Comparing nanobody variants against a Bacteroidales RNA-binding protein

The target is an RNA-binding protein from Bacteroidales: MDLHIKDRLLIPSIFPERGSFMDYNLKKSIVRKIAISDQDKKEYEIVEKKEEKRIEWNVQKDAETPLAVKFTSEELDYMRKSCEAISEQQMPDELWAVVERIYNEAQN

The starting nanobody, numbered sequentially along its chain: QLQLVESGGGLVQAGGSMRLSCAASGTSFIKAMGWHRQAPGKQRELVARIEIYSTYYDDSVKGRFTISRDNTKNTVYLQMNSLKVEDTAVYYCAADALERVGNRGYMEIYWGQGTQVTVSS

Predicted starting complex, target first:
């Protein structure tokens, strides 16, 4: 599954705060796989200003070299279920674009 | 650019109630909205925050303040009940938003201008 910086920052927001112990472990595993690394900061020219709670990145480099990540079938199922839980909420298209990519990956 | 406009502040007696509103304008995706406050001589502190699944309240306001959001209007509200003199502060609306300017993507907090809330004894 190819993830852009936007996806990697937004995906944790779609996960419910409550769930089983298995849900908690799946959520942790997914978050670890998509977390912004020190290598990502160099590659995408990421600047973090923690006092201002600001992160910025190079959109062109992100478009050219997205993160290729392999999720297990259990992780994909968890992400799909999380998307379904919010599917009736009124959200901006940017969130639904992330949700759509998750659905497409989970079907394959 | 995302802009935040607060309204609803003013003077109220202790024990009273007040409702703050904050309207966001623009096309940005807003991940979360919230209220911070700054009393004279103190640092700005988080009061309440609302996200997709969750709300947060500072312990000093739990049970007295309620945050709510109308996503169709990109508007957040703070209902403040049982107000205390200690609640006197400038209240700032905040929004975590995703923006793009040229070849740079951003995720950052945007701030309103603030609205004064004064609670008299």
């Amino acid at each position: 599954m190819d993830l852009h910086i936007k996806d990697r920052l937004l995906i944790p927001s779609i996960f419910p705060e409550r769930g089983s112990f298995m849900d908690y472990n799946l959520k942790k595993s997914i978050v670890r796989k998509i977390a912004i690394s020190d290598q990502d900061k160099k590659e995408y020219e990421i600047v973090e200003k923690k006092e201002e709670k600001r992160i910025e990145w190079n959109v062109q480099k992100d478009a050219e070299t997205p993160l290729a990540v392999k999720f297990t079938s259990e992780e994909l199922d968890y992400m799909r279920k999380s998307c379904e839980a919010i599917s009736e909420q009124q959200m901006p298209d940017e969130l639904w674009a992330v949700v759509e990519r998750i659905y497409n990956e989970a079907q394959n | 650019q995302l802009q935040l406009v607060e309204s609803g502040g003013g003077l109220v007696q202790a024990g009273g109630s007040m409702r703050l509103s904050c309207a966001a304008s623009g096309t940005s995706f807003i991940k979360a909205m919230g209220w911070h406050r700054q009393a004279p001589g103190k640092q700005r502190e988080l009061v309440a925050r609302i996200e997709i699944y969750s709300t947060y309240y500072d312990d000093s306001v739990k049970g007295r303040f309620t945050i709510s959001r109308d996503n169709t209007k990109n508007t957040v509200y703070l209902q403040m009940n049982s107000l205390k003199v200690e609640d006197t502060a400038v209240y700032y609306c905040a929004a975590d938003a995703l923006e793009r300017v040229g070849n740079r993507g951003y995720m950052e907090i945007y701030w309103g201008q603030g609205t004064q809330v004064t609670v008299s004894s």

All structures and binding outcomes described here are predicted by computer, not measured in a laboratory.

1. Q: What happens when Gly105 in the binder's CDR3 is mutated to Lys?

A: The variant ranks lower than the starting design, which remains the current lead. Gly105 makes a backbone-to-backbone hydrogen bond with target Trp57. A long side chain may not fit there, but the variant cannot be placed reliably on the target, so its contacts are unknown.

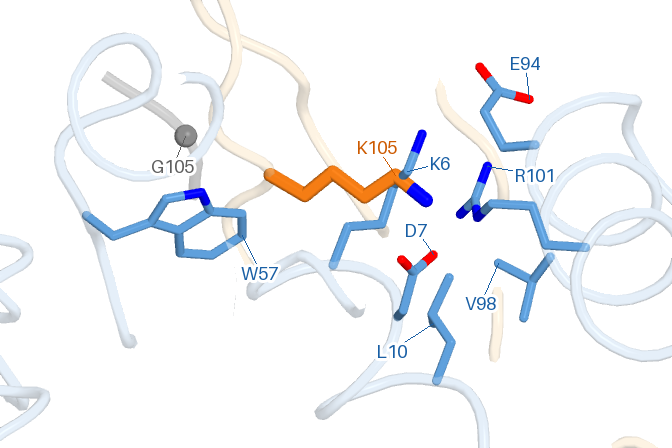
Gly105 to Lys, overlaid on the earlier pose, with the old residue gray, the new one orange and target residues, including Lys6, Leu10 and Trp57, blue. Dashes in these pictures mark polar contacts in a single prediction; the text goes by what most predictions agree on, which may be fewer bonds.

2. Q: How does Asn103 to Gln, also in CDR3, fare?

A: It comes out behind in the prediction. Asn103 hydrogen-bonds to target Asn58 and the backbones of Val59 and Gln60. Gln carries the same amide one carbon farther out, which might upset that geometry, though there is no dependable pose to confirm it.

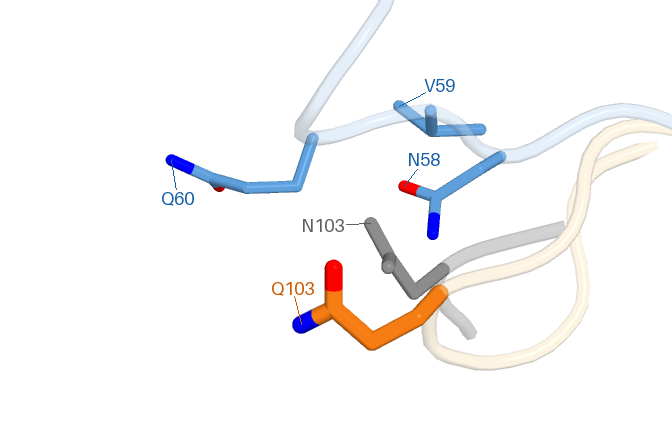
Asn103 to Gln, beside target Asn58, Val59 and Gln60.

3. Q: What about Lys31 to Thr in CDR1 with Arg104 to Met in CDR3?

A: The pair underperforms in silico. Lys31 only grazes target Ser13, while Arg104 forms salt bridges with target Glu45 and Glu56 that neutral Met cannot make. The variant's placement is uncertain, and neither mutation can be blamed separately.

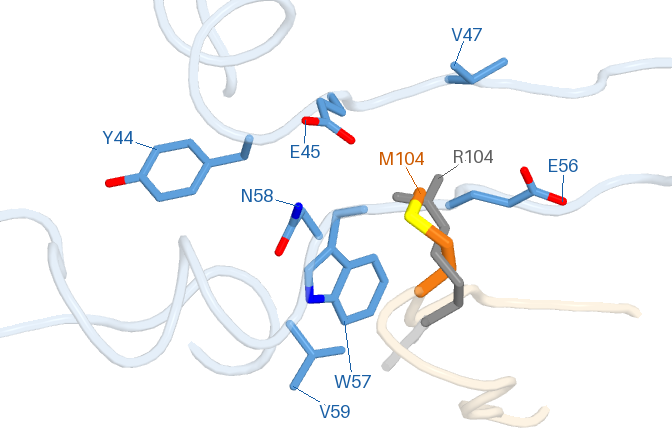
Arg104 to Met, near target Glu45, Glu56 and Trp57.

4. Q: How does the binder respond to Tyr53 to Gly in CDR2?

A: It ranks far higher, and this variant becomes the current lead. Tyr53 lies against target Ile14, Phe15, Pro16 and Ile86 and hydrogen-bonds to the target backbone. Without the ring, binder Gly53 and Ile52 both form backbone hydrogen bonds with target Ser13, and binder Glu51 bonds to that serine too. Removing the bulk probably lets the loop settle closer, outweighing losses such as the bond from binder Ser54 to target Glu17.

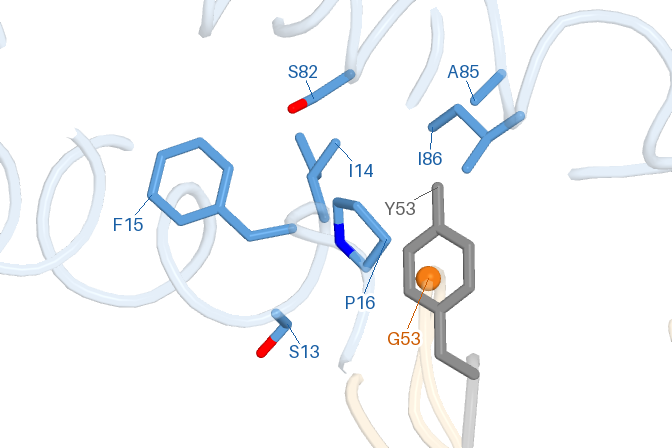
Tyr53 to Gly, with target Ser13, Ile14, Phe15, Pro16 and Ile86.

5. Q: What follows from Gly53 to Leu plus Thr55 to His, both in CDR2?

A: The variant falls far behind the current lead in the prediction. Leu53 reaches target Ile14 and Ile86, but binder residues 52 and 53 lose their backbone bonds to target Ser13. His55 also gives up the threonine's hydrogen bonds to target Glu17. Either loss could contribute.

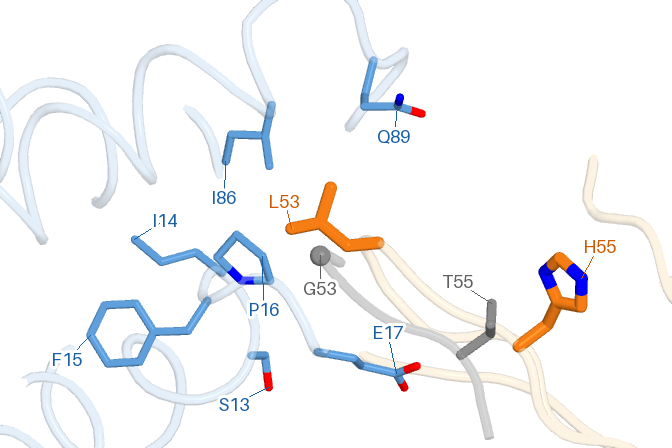
Gly53 to Leu and Thr55 to His, with target Ser13, Ile14, Glu17 and Ile86.

6. Q: Where do Tyr106 to Arg and Met107 to Leu, in CDR3, leave the binder?

A: It comes out ahead in the prediction, and both mutations are carried forward. Arg106 keeps the tyrosine's packing against target Arg54 and Glu56 and adds a salt bridge to Glu56, despite the positive charge of Arg54 nearby. Leu107, like Met, touches target Leu9 and Ile55 and bonds to the Ile55 backbone. The gain could come from either mutation or both.

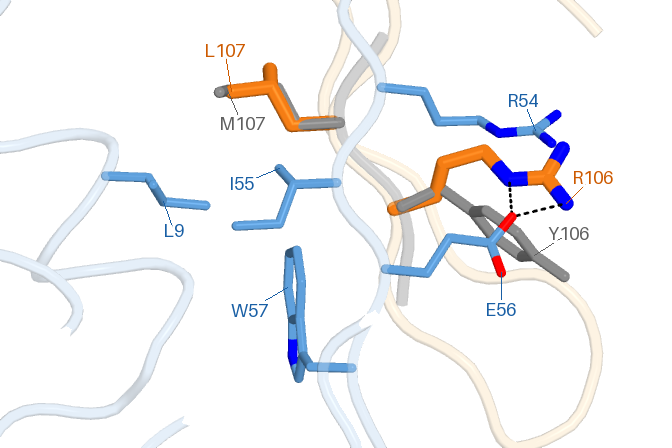
Tyr106 to Arg and Met107 to Leu, with target Leu9, Arg54, Ile55 and Glu56.

7. Q: What does Gly53 to Ala do in CDR2?

A: It ranks lower. Ala53 keeps its backbone bond to target Ser13 and adds contact with Ile14 and Phe15, but binder Ile52 loses its own backbone bond to that serine. Even a methyl group seems enough to disturb the loop's fit.

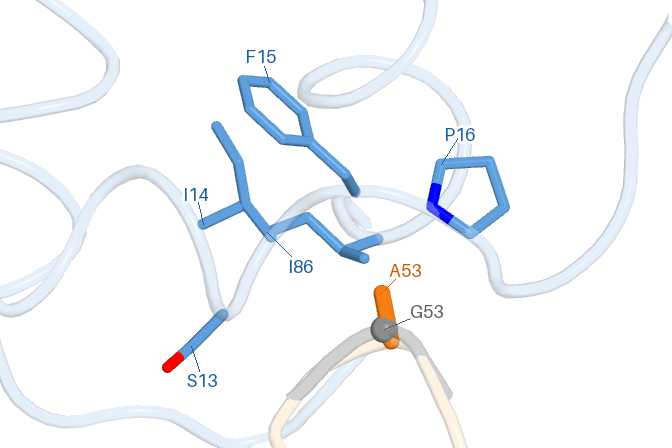
Gly53 to Ala, next to target Ser13, Ile14 and Phe15.

8. Q: And Gly53 to Ile in CDR2, combined with Gly105 to Ala in CDR3?

A: This variant underperforms in silico by a wide margin. Ile53 packs where the tyrosine did and lacks the backbone bond to target Ser13, while binder Lys31 also loses hold of that serine. Ala105 retains its bond to target Trp57 and leans against it. Earlier variants make position 53 the likelier cause, though Ala105 may contribute.

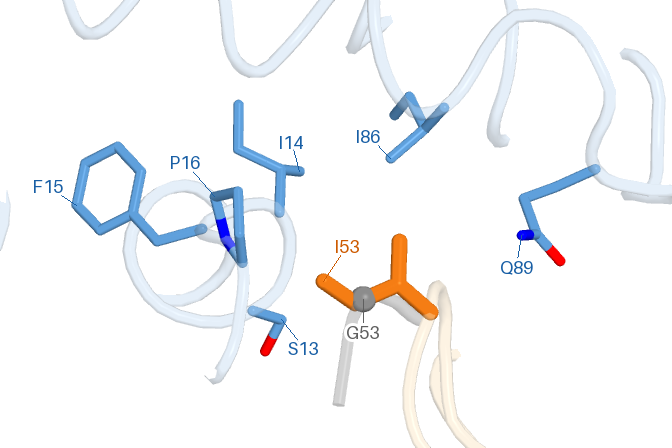
Gly53 to Ile, among target Ser13, Ile14, Phe15, Pro16 and Ile86.

9. Q: What is the effect of Ile109 to Arg in CDR3?

A: The variant outperforms the current lead in silico and replaces it. Both residues rest against target Lys53, but Arg109 adds a backbone hydrogen bond to it. The benefit appears to come from longer pairing between CDR3 and the target strand, since no new salt bridge forms.

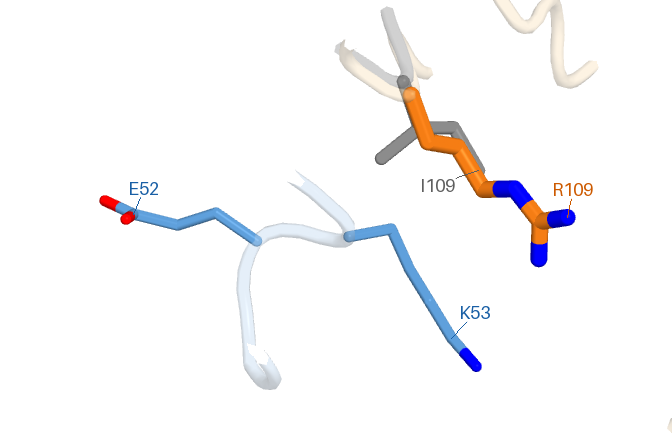
Ile109 to Arg, beside target Glu52 and Lys53.

10. Q: How does Arg106 to Val in CDR3 compare?

A: It ranks about level, so the current lead stays. Val106 touches target Arg54 but loses the salt bridge to Glu56. It also removes a positive charge from beside that target arginine, and the two effects may cancel.

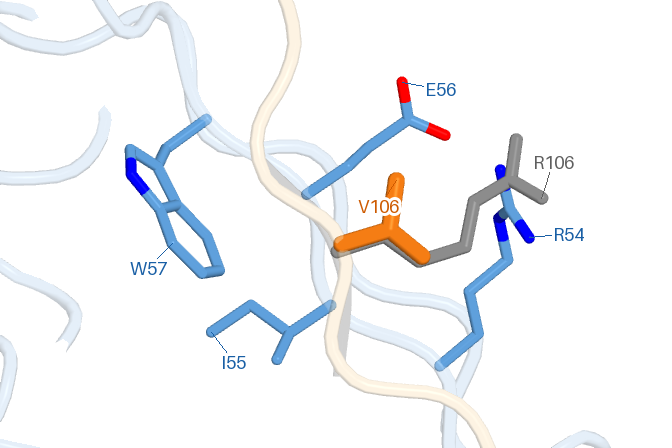
Arg106 to Val, with target Arg54 and Glu56.

11. Q: What comes of Glu51 to Asn in CDR2 with Leu107 to Val in CDR3?

A: The prediction puts this pair behind. Asn51 still touches target Ser13, but the hydrogen bonds to it from binder positions 51 and 31 disappear. The shorter Val107 keeps target Ile55 and meets Trp57, yet no longer reaches Leu9. The cost could lie at either site.

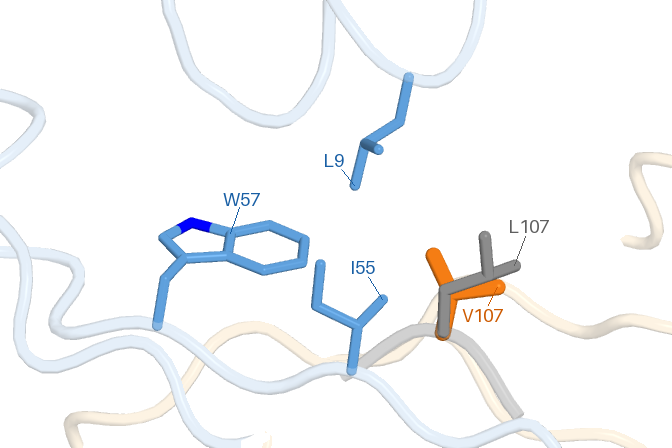
Leu107 to Val, near target Leu9, Ile55 and Trp57.

12. Q: Where does Arg104 to Tyr in CDR3 rank?

A: It roughly ties with the current lead and is not kept. Tyr104 trades the salt bridges to target Glu45 and Glu56 for ring packing against Trp57 and Asn58, and binder Asn103 loses its bond to target Asn58. The salt bridges appear replaceable, perhaps because water competes for surface charges.

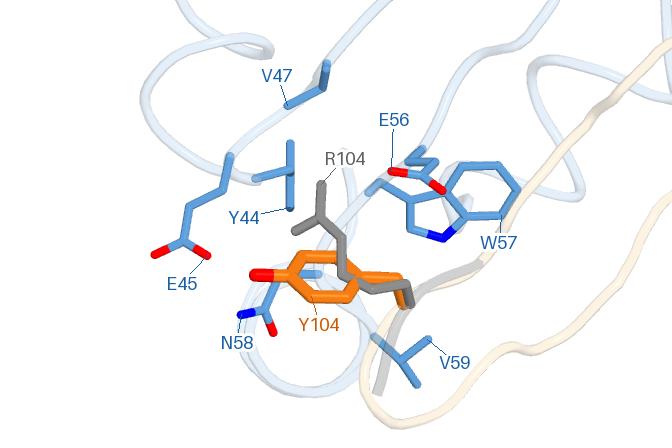
Arg104 to Tyr, with target Glu45, Glu56, Trp57 and Asn58.

13. Q: What happens with Leu98 to Phe and Arg106 to Val together in CDR3?

A: The variant ranks higher and becomes the current lead. Where Leu98 touches only target Leu10, the larger Phe98 spans Lys6, Leu9, Leu10 and Trp57, bridging a target helix and strand. Val106 again rests on target Arg54. Because Arg106 to Val alone makes little difference, the ring's broader packing probably supplies the gain.

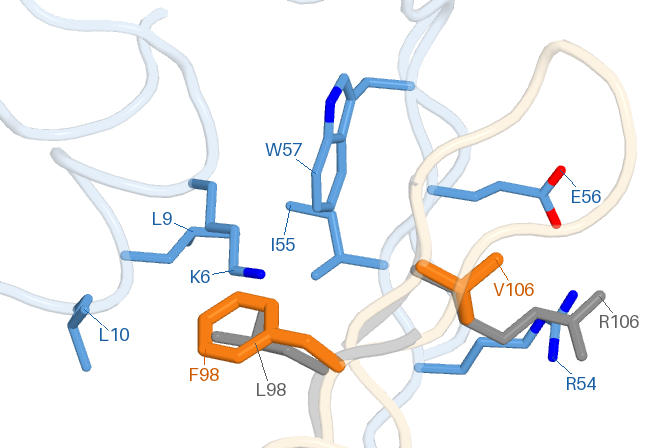
Leu98 to Phe and Arg106 to Val, with target Lys6, Leu9, Leu10, Arg54 and Trp57.

14. Q: How do Ser54 to Thr in CDR2 and Val106 to Asp in CDR3 fare?

A: Together they underperform in silico. Asp106 forms a salt bridge with target Arg54, and Thr54 bonds to the backbone of target Glu17. However, position 54 loses contact with target Pro16, and binder Thr55 loses its backbone bond to target Glu17. The contacts do not settle which mutation is responsible.

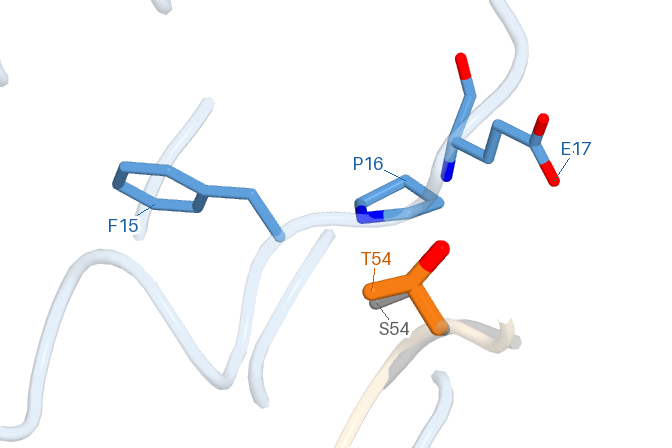
Ser54 to Thr, beside target Phe15, Pro16 and Glu17.

15. Q: What does Phe29 to Arg in CDR1 bring?

A: It comes out behind in the prediction. Phe29 sits against target Leu10 and Pro92, whereas Arg29 forms a salt bridge with target Glu94 and lies close to the positively charged Lys6. The ion pair apparently fails to repay the lost hydrophobic packing and the likely repulsion.

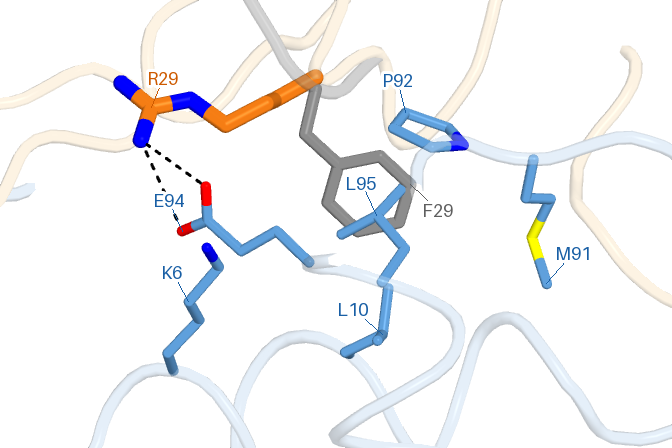
Phe29 to Arg, among target Lys6, Leu10, Pro92 and Glu94.

16. Q: What about Ser54 to Ile in CDR2?

A: This variant ranks lower. Ser54 touches target Pro16 and Glu17, while Ile54 touches target Ser13 and Glu17, and binder Lys31 loses its packing and hydrogen bond with Ser13. A bulkier, branched side chain may shift how the binder sits around that serine.

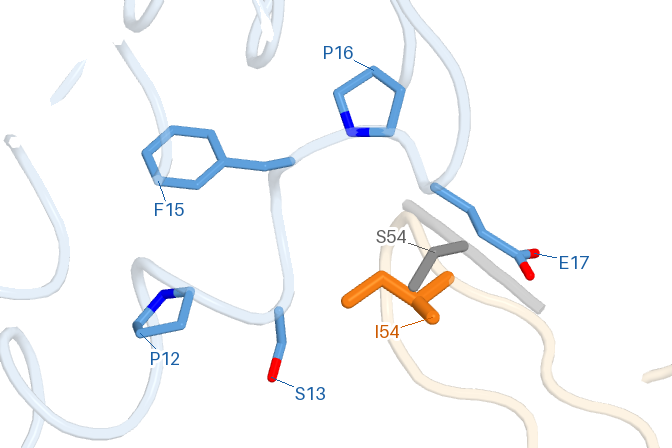
Ser54 to Ile, with target Ser13, Pro16 and Glu17.

17. Q: How does the binder respond to Lys31 to Pro in CDR1?

A: Its rank is essentially unchanged, and Lys31 is retained. The lysine packs against target Leu10 and Ser13 and hydrogen-bonds to Ser13, while Pro31 only brushes them. Binder Glu51 and Thr55 also lose hydrogen bonds. The contacts do not explain why this costs so little.

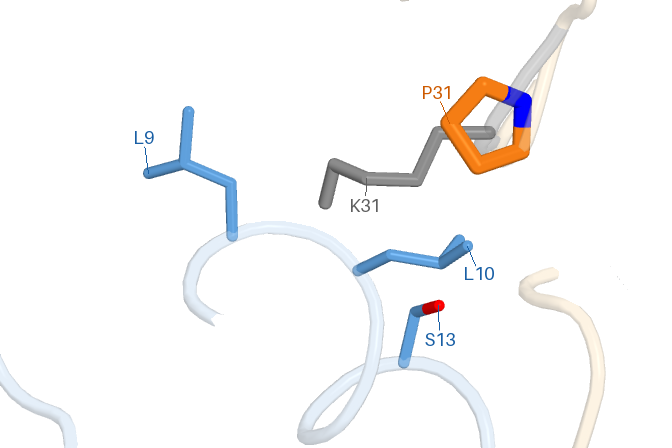
Lys31 to Pro, near target Leu9, Leu10 and Ser13.

18. Q: What follows from Thr55 to His in CDR2 with Arg104 to Met in CDR3?

A: The pair comes out about even in the prediction and is not adopted. His55 here preserves the backbone bond to target Glu17. Met104 still touches target Glu56 but forms no salt bridges, again suggesting that this position can do without a charge.

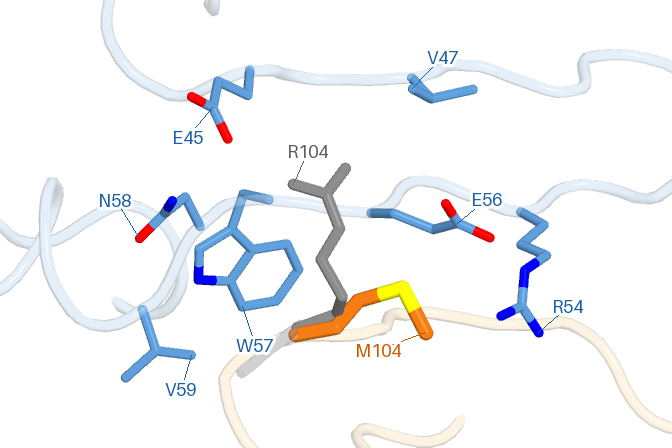
Arg104 to Met, with target Glu45, Glu56 and Trp57.

19. Q: How does Glu51 to Arg in CDR2 with Gly105 to Ala in CDR3 compare?

A: It underperforms the current lead in silico. Arg51 stays against target Ser13, but neither it nor binder Lys31 hydrogen-bonds there. Ala105 keeps its backbone bond to target Trp57 and adds packing, while binder Asn103 loses its bond to target Asn58. The effects of the two mutations cannot be separated.

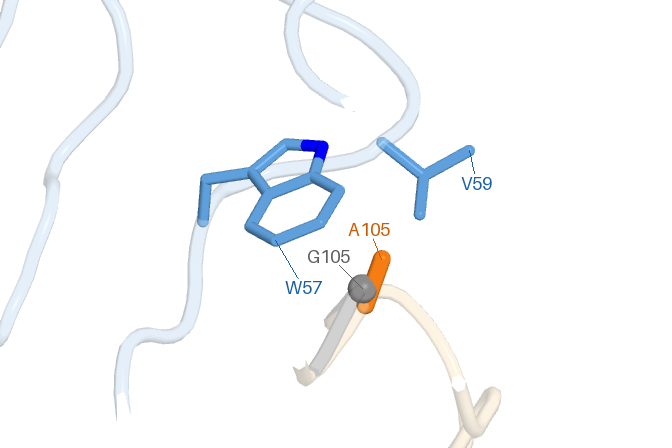
Gly105 to Ala, beside target Trp57 and Val59.

The best design overall is variant 13, which ranks far higher than the start and has a confidently predicted interface. Relative to the start, it carries Tyr53 to Gly, Leu98 to Phe, Tyr106 to Val, Met107 to Leu and Ile109 to Arg.

Its sequence is: QLQLVESGGGLVQAGGSMRLSCAASGTSFIKAMGWHRQAPGKQRELVARIEIGSTYYDDSVKGRFTISRDNTKNTVYLQMNSLKVEDTAVYYCAADAFERVGNRGVLERYWGQGTQVTVSS

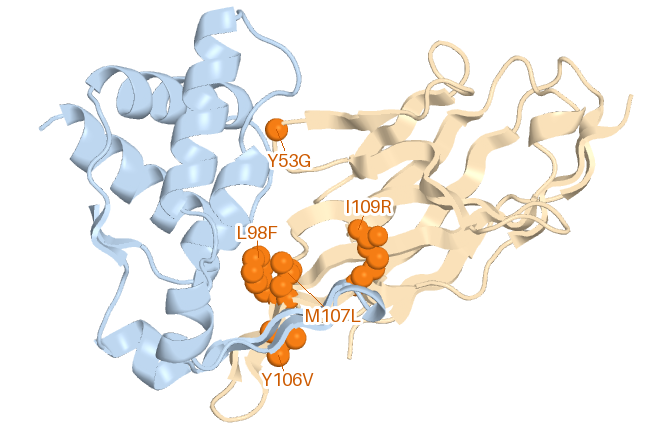
The whole final complex, with the target pale blue, the binder pale orange and side chains that differ from the start as orange spheres.

Against this target, the predictions favor a binder whose backbone comes close in two places. In CDR2, Ile52 and Gly53 bond to the backbone of target Ser13, and position 53 does best with no side chain. Next to it, small Ser54 is preferred to Ile. In CDR3, positions 103, 105, 107 and 109 pair with the backbones of target Val59, Trp57, Ile55 and Lys53. Asn103, Gly105 and Arg109 each beat the alternative tested singly, while support for Leu107, and for Glu51 in CDR2, comes only from paired mutations.

The predictions also favor aromatic packing around target Leu10, with binder Phe29 reaching to target Pro92 and binder Phe98 to target Leu9 and Trp57. Other binder positions are more tolerant: 31 accepts Lys or Pro, 104 accepts Arg, Tyr or Met, and 106 accepts Arg or Val. The changes to avoid are added bulk at binder positions 53 and 54, a longer amide at 103, Lys at 105 and Arg in place of the ring at 29. Across these variants, backbone pairing and well-placed hydrophobic rings appear to matter more for predicted binding than salt bridges do.